# Point Mutations in a Minibinder against a DUF4262 Domain-Containing Protein

The target is a DUF4262 domain-containing protein from *Vibrio vulnificus*.

Target sequence: MIMHPQIKKSISTHGQLVLGTPDFAYSIGRSSIGQPDLIVCTGSIRTNHYLLNMVHLHLIATDGKLGITTELIKSNQGQPWPVEIILLERNDELLNNYVVQAEYFYECNPQYVKDTIQYAQVLLPDANGLLPHQENYDHEGFPQTLLKAVSFSQ

Starting binder, the first reference: MEELIKALEEFKEFINIDDEDFEEAAETLQRLLDKYGIDVESFTSRQLDAAKLIIQEIILFGIEDEEEMYQAFVEAAEGGDDPWDELFQ

Predicted starting complex, target first:
Amino acid sequence: MIMHPQIKKSISTHGQLVLGTPDFAYSIGRSSIGQPDLIVCTGSIRTNHYLLNMVHLHLIATDGKLGITTELIKSNQGQPWPVEIILLERNDELLNNYVVQAEYFYECNPQYVKDTIQYAQVLLPDANGLLPHQENYDHEGFPQTLLKAVSFSQ
Amino acid sequence: MEELIKALEEFKEFINIDDEDFEEAAETLQRLLDKYGIDVESFTSRQLDAAKLIIQEIILFGIEDEEEMYQAFVEAAEGGDDPWDELFQ
């Protein structure tokens, strides 16, 4: 796999490069500022790029504050709606099936790792504004792959 | 080809690429679309998204196999509707 100079250029210019696939998108380069790279598992390329760029700027402005925020999106009726940004466990599913190009980039460019390599998933609400971990979330109407989050207990 | 470049103008900004490299990738994609009879002016939203993926693959990973590109385009373009596209402003 060739490491293309555009990845480094995008990180230098925007703080990240967003890499899309048909089923998900993720960022590369946020480890250079000591913050997790982002992944979203929806189907729309344009929406995914837009979301990851919005979340990126939000995390810059809040110095990496993860969790639920209602500052990023609104419903089609103008109500503030939640997005959740949740830290992911670095397991084989994530590393081998999702963030493959990010891991390869950091392997080849360790100078872009300020501290550790971490990933966070951006979760979107359903038509009623519910997040996937909430009771009555519409999993059938608003499917999104839920990657394994870091355990917060203990 | 002018229609393809115009359709991808917003995406070009997101990937921060030189005009020449973007135009080369667009020419490659246009040849693919022409070979398989796909008209940019008739793109669905899914086909537009698929085009963005293929441009990114050409630029970042140097993919050149036309059959491989076409199959990837078709698979990306045949993805289901994204329910979030209609829900948010």

Every structure, contact and effect described here is a structural model's computed prediction; the effects are likely, but none has been verified by experiment.

## Mutation L53Y

The L53Y form of the binder was predicted to grip the target more tightly than the starting design, and it became the new reference. Position 53 lies in the binder's third helix. Leu53 had packed against the target's Gly20, Thr21, Pro22 and Ile45, whereas Tyr53 concentrated on Thr21 and Pro22. An aromatic ring stacks well on proline, which probably helped. Elsewhere, binder Arg46 gained a hydrogen bond to the backbone of target Pro22, and binder Asp21 gained one to target His4, while the backbone hydrogen bond from binder Ile59 to His4 was lost.

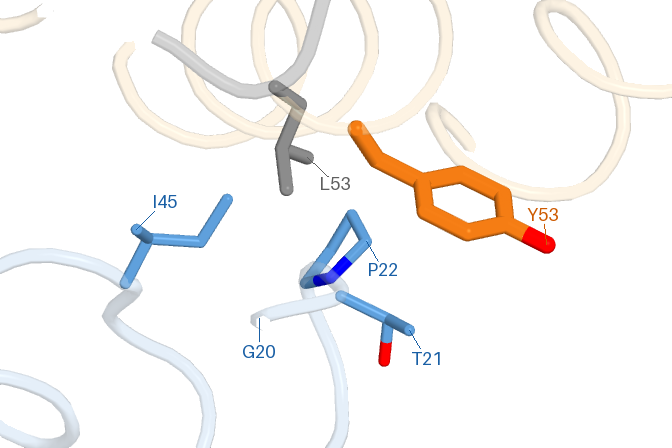
Close-up of L53Y near target residues Gly20, Thr21, Pro22 and Ile45, with the old side chain in gray, the new one in orange and the target's residues in blue. Throughout, dashed lines are the polar contacts of just the one model drawn; the description keeps to bonds found in a majority of the models.

## Mutation E57D

For the variant E57D, the model predicted a large loss of affinity, so the L53Y design remained the reference. Glu57, also in the third helix, had made a hydrogen bond to target Gln101. Asp57 could not be placed reliably in the model, and that bond was no longer seen. Aspartate keeps the negative charge but is one carbon shorter, so the likely problem is reach.

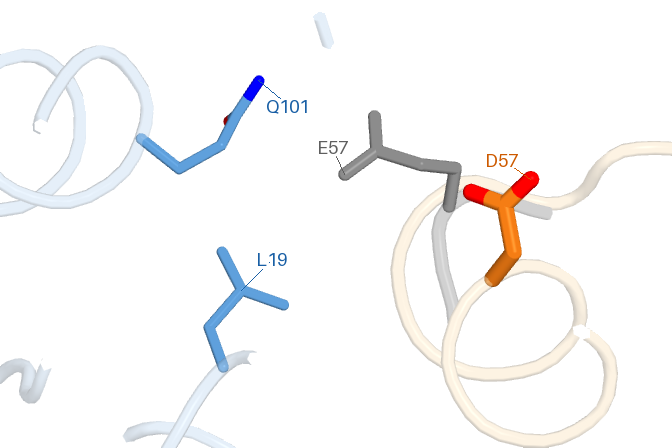
Close-up of E57D, with target residues Leu19 and Gln101.

## Mutation E86D

E86D was evaluated for its effect on binding to the target, and the predicted call was unfavorable; the mutant was set aside. Residue 86 sits in the binder's fifth helix, where both the old glutamate and the new aspartate made only marginal contact with target Asn76. The local contacts therefore do not explain the result. Farther away, the model lost the hydrogen bond from binder Asp21 to target His4 and the contacts of binder Arg46 with target Pro22, but why a change at position 86 should disturb them is unclear.

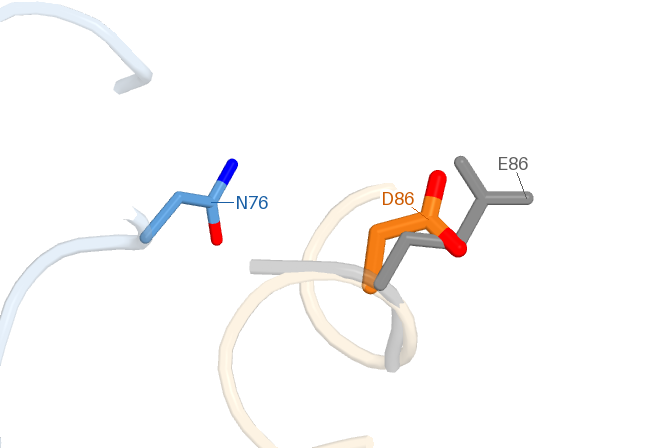
Close-up of E86D beside target residue Asn76.

## Mutation W84H

Given W84H, the model would expect binding that is improved, and this mutant replaced the L53Y design as the reference. Trp84, in the fifth helix, had covered target residues Thr42, Leu124, Phe142, Pro143 and Gln144 and had bonded to the backbone of Pro125. His84 kept the packing on Thr42, Leu124 and Phe142, gave up the rest, and formed a hydrogen bond to target Tyr137. Histidine is a smaller aromatic residue that can still both stack and hydrogen-bond, a combination that may suit this mixed surface. Nearby, binder Asp82 now packed on Thr42 and binder Leu87 on Asp126.

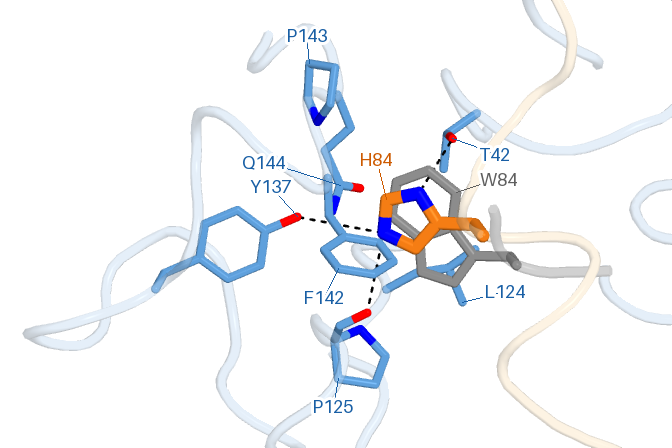
Close-up of W84H, with target residues Thr42, Leu124, Pro125, Tyr137, Phe142, Pro143 and Gln144.

## Mutations E10G/F14M

The E10G/F14M form of the binder was predicted to grip the target more tightly, and both mutations were carried into the new reference. The two positions lie in the first helix. Glu10 had formed a salt bridge with target Arg46; Gly10 made no lasting contact. Phe14 had packed on target Arg46 and His49, while Met14 kept only His49. On paper the mutant lost contacts, so the interface does not readily explain the gain. Nor can the gain be assigned to either mutation, because they were made together.

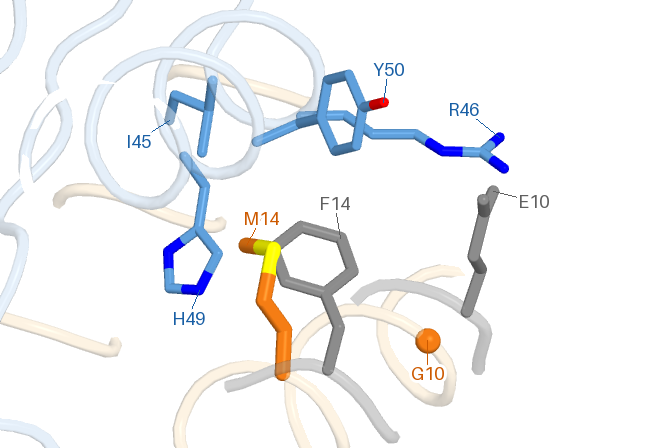
Close-up of E10G and F14M, with target residues Ile45, Arg46, His49 and Tyr50.

## Mutations K52P/F61K

For the variant K52P/F61K, the predicted affinity fell sharply, and the reference stayed as it was. Both residues belong to the third helix. Lys52 had packed on target Ile45, and Pro52 scarcely reached it. Phe61 had filled a largely hydrophobic pocket formed by target Met3, Ile7, Leu19, Gln101 and Tyr104; Lys61 left all of these and lay against Ile2. Proline tends to disrupt helices and a charged lysine is poorly suited to a greasy pocket, so either change could plausibly do harm. This mutant cannot separate them.

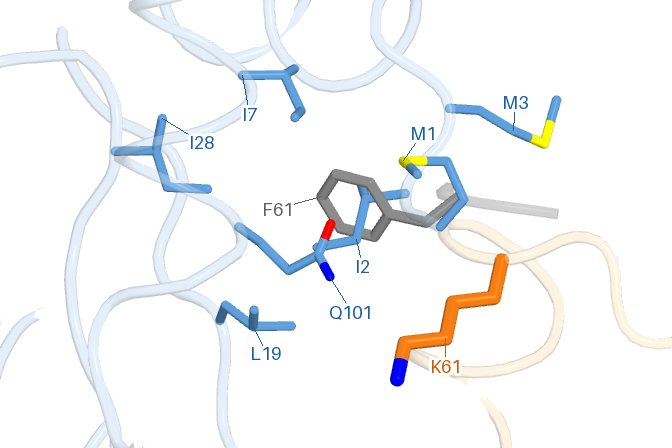
Close-up of F61K, with target residues Met1, Ile2, Met3, Ile7, Leu19, Ile28 and Gln101.

## Mutation G79K

G79K was evaluated for its effect on binding to the target, and the predicted call was strongly unfavorable, leaving the reference in place. Gly79 sits in a binder loop and had no lasting contact with the target. Lys79 acquired two: it packed on target Pro22 and formed a salt bridge with target Asp23. At the same time, binder Arg46 lost its own salt bridge with Asp23 and its hydrogen bond to the backbone of Pro22. The new lysine probably competed with an arginine already serving that spot, so the added contacts were not a net addition.

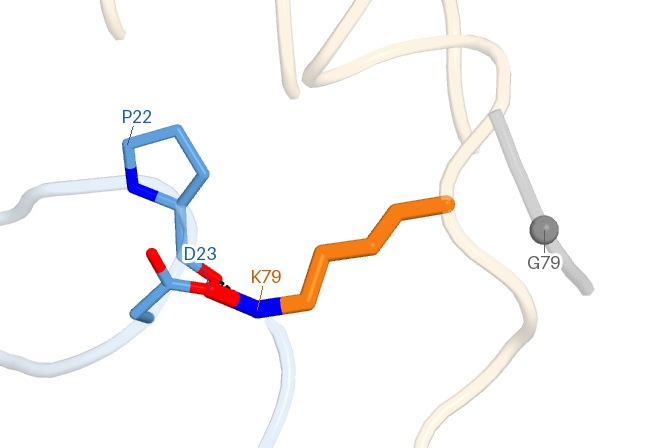
Close-up of G79K near target residues Pro22 and Asp23, with the old binder laid onto the new pose.

## Mutation M14E

Given M14E, the model would expect binding that is greatly diminished, and Met14 was retained. In the reference, Met14 packed on target His49 from the first helix. Glu14 made only slight contact with His49 and Arg46. The presence of target Arg46 might suggest a favorable charge pairing, but no salt bridge appeared in the model. The likely cost was replacing a hydrophobic side chain that packed with a charged one that did not. The hydrogen bond between binder Glu57 and target Gln101 was also lost.

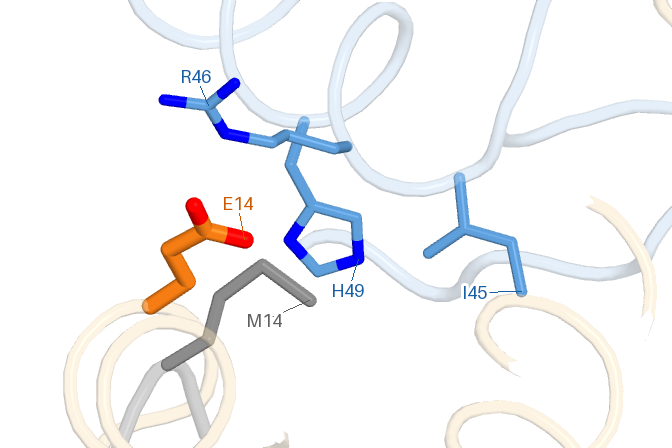
Close-up of M14E, with target residues Ile45, Arg46 and His49.

## Mutation E86K

The E86K form of the binder was predicted to grip the target about as tightly as the reference, which was kept. In the fifth helix, residue 86 had made a hydrogen bond to target Asn76 through its backbone. Lys86 only grazed Asn76, and binder Gln89 lost its contacts with target Lys74. Even a reversal of charge had little predicted effect here, perhaps because the side chain itself does little at the interface. That leaves the poorer result for E86D, with its charge unchanged, unexplained.

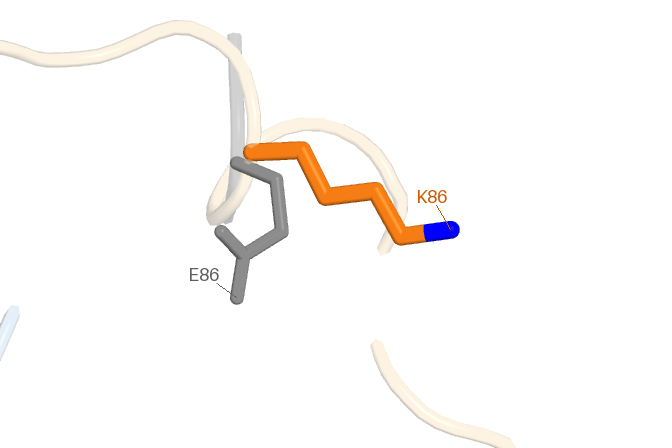
Close-up of E86K, where no target residue is close enough to be drawn.

## Mutations Q56F/F61A

For the variant Q56F/F61A, the model predicted a large loss of affinity, and neither mutation was carried forward. Gln56, in the third helix, had packed on target Leu19 and bonded to the backbone of Gly20. Phe61 had occupied the pocket around Met3, Ile7, Leu19, Gln101 and Tyr104. Neither Phe56 nor Ala61 could be placed with confidence. Phenylalanine cannot replace glutamine's side-chain hydrogen bond, and alanine is too small to fill the space left by a phenyl ring. Either loss may have contributed, in proportions this double mutant cannot reveal.

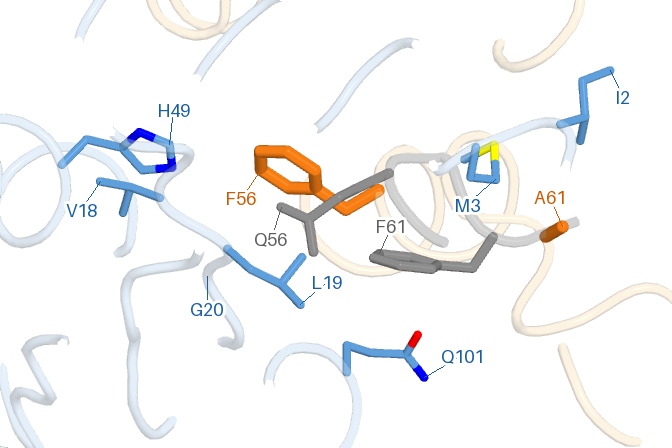
Close-up of Q56F and F61A, with target residues Ile2, Met3, Val18, Leu19, Gly20, His49 and Gln101.

## Mutations I17V/D21L

I17V/D21L was evaluated for its effect on binding to the target, and the predicted call was strongly unfavorable; the reference did not change. Ile17, in a loop, packed on target Gln6, and Val17 did the same. Asp21, in the second helix, had made a hydrogen bond to target His4, whereas Leu21 only skimmed His4 and Gln6. Leucine cannot form that bond, which makes D21L the likelier culprit, although the mutations were not tested apart.

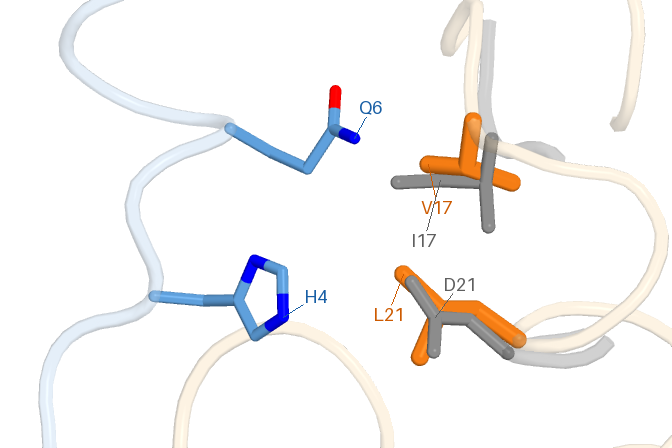
Close-up of I17V and D21L, with target residues His4 and Gln6.

## Mutation A50Y

Given A50Y, the model would expect binding that is much diminished, so Ala50 was kept. This third-helix alanine had made only light contact with target Pro22. Tyr50 packed on Pro22 fully, yet contacts disappeared at the other end of the interface: binder Asp82 left target Thr42, and binder Gln89 lost Lys74 and the backbone of Ser75. A bulky ring in a place that held a methyl group may have disturbed the fit.

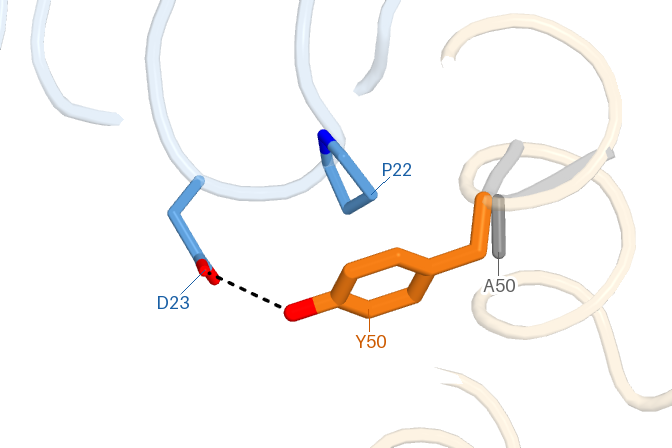
Close-up of A50Y, with target residues Pro22 and Asp23.

## Mutation H84E

The H84E form of the binder was predicted to grip the target far less tightly, and the reference kept His84. His84 had packed on target Thr42, Leu124 and Phe142 and bonded to Tyr137. Glu84 made no lasting contact with the target at all. Glutamate has no aromatic ring to lay against these residues, and its charge probably fits poorly beside Leu124 and Phe142. Binder Asp82 also lost its contacts with Thr42 and the backbone of Gly43.

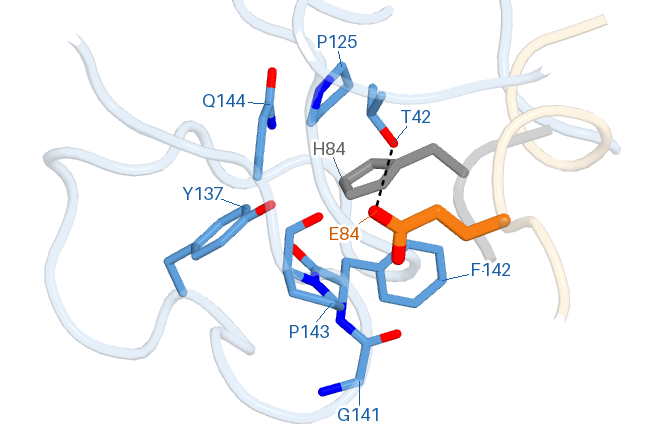
Close-up of H84E, with target residues Thr42, Pro125, Tyr137, Gly141, Phe142, Pro143 and Gln144.

## Mutations L60Q/L87M

For the variant L60Q/L87M, the predicted affinity dropped steeply, and the reference stood. Leu60, in the third helix, had packed on target His4 and Ile7 and paired with His4 backbone to backbone; Gln60 packed on Leu17 instead. In the fifth helix, Met87 preserved most of Leu87's packing, on Trp81, Asp126 and Phe142, exchanging Ala127 for Pro125. The whole binder also shifted in the model. Polar glutamine in a hydrophobic contact is the more obvious suspect, but the pair was tested only together.

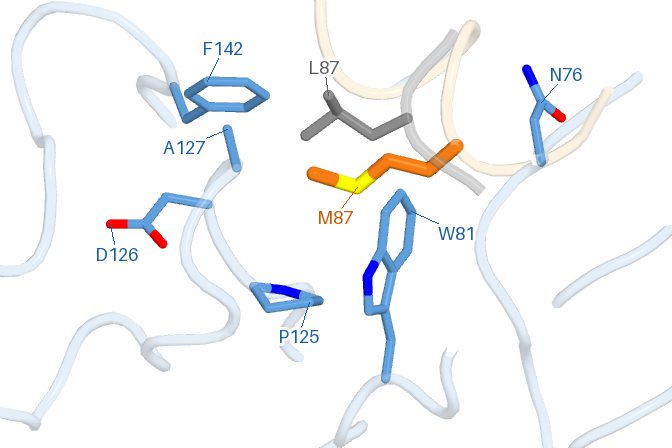
Close-up of L87M, with target residues Asn76, Trp81, Pro125, Asp126, Ala127 and Phe142.

## Mutation E57Q

E57Q was evaluated for its effect on binding to the target, and the predicted call was strongly unfavorable. Glu57 had its hydrogen bond to target Gln101; Gln57 had no lasting contact. Glutamine nearly matches glutamate in size but lacks its charge, so the charge appears to matter. With E57D, which kept the charge but shortened the side chain, the evidence suggests that both are needed.

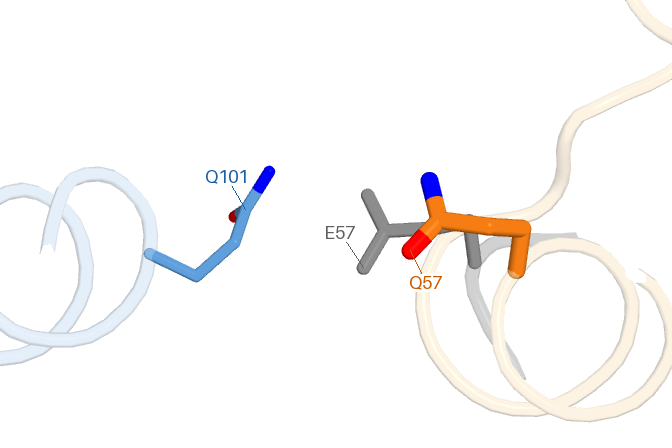
Close-up of E57Q beside target residue Gln101.

## The Resulting Design

The best design overall was the reference carrying E10G, F14M, L53Y and W84H, with predicted binding far stronger than that of the starting design.

Final binder: MEELIKALEGFKEMINIDDEDFEEAAETLQRLLDKYGIDVESFTSRQLDAAKYIIQEIILFGIEDEEEMYQAFVEAAEGGDDPHDELFQ

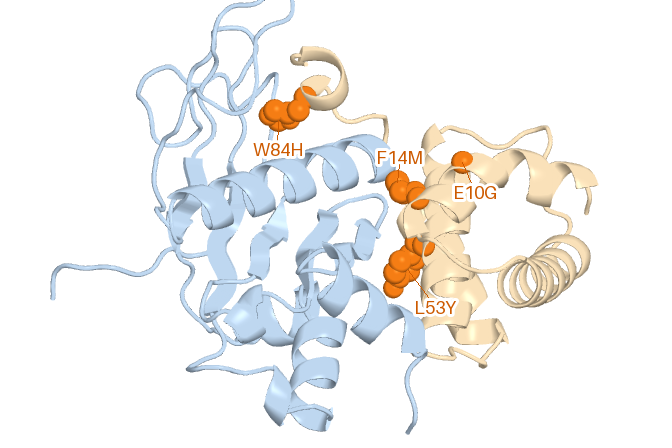
The whole final complex, with the target in pale blue, the binder in pale orange and the side chains that differ from the start as orange spheres.

## What This Target Wants from a Binder

The predictions favor a third helix that carries much of the interface. Position 53 does well with an aromatic tyrosine against target Pro22, and position 57 with glutamate, at its full length and charge, facing Gln101. Phe61 fills a hydrophobic pocket; both mutants that removed it fared badly, though each carried a second change. The same caution applies to keeping Gln56, Leu60 and, in the second helix, Asp21.

In the first helix, position 14 favors a hydrophobic side chain over glutamate. In the fifth, position 84 favors histidine, which was predicted to be better than tryptophan and far better than glutamate. Position 86 tolerates lysine but, for unclear reasons, not aspartate.

The predictions also advise against filling every gap. Ala50 and Gly79 are best left small: larger residues there touched the target more, yet were predicted to weaken binding, and Lys79 appeared to displace Arg46 from Asp23. A new contact is worth having only if it leaves the established ones intact.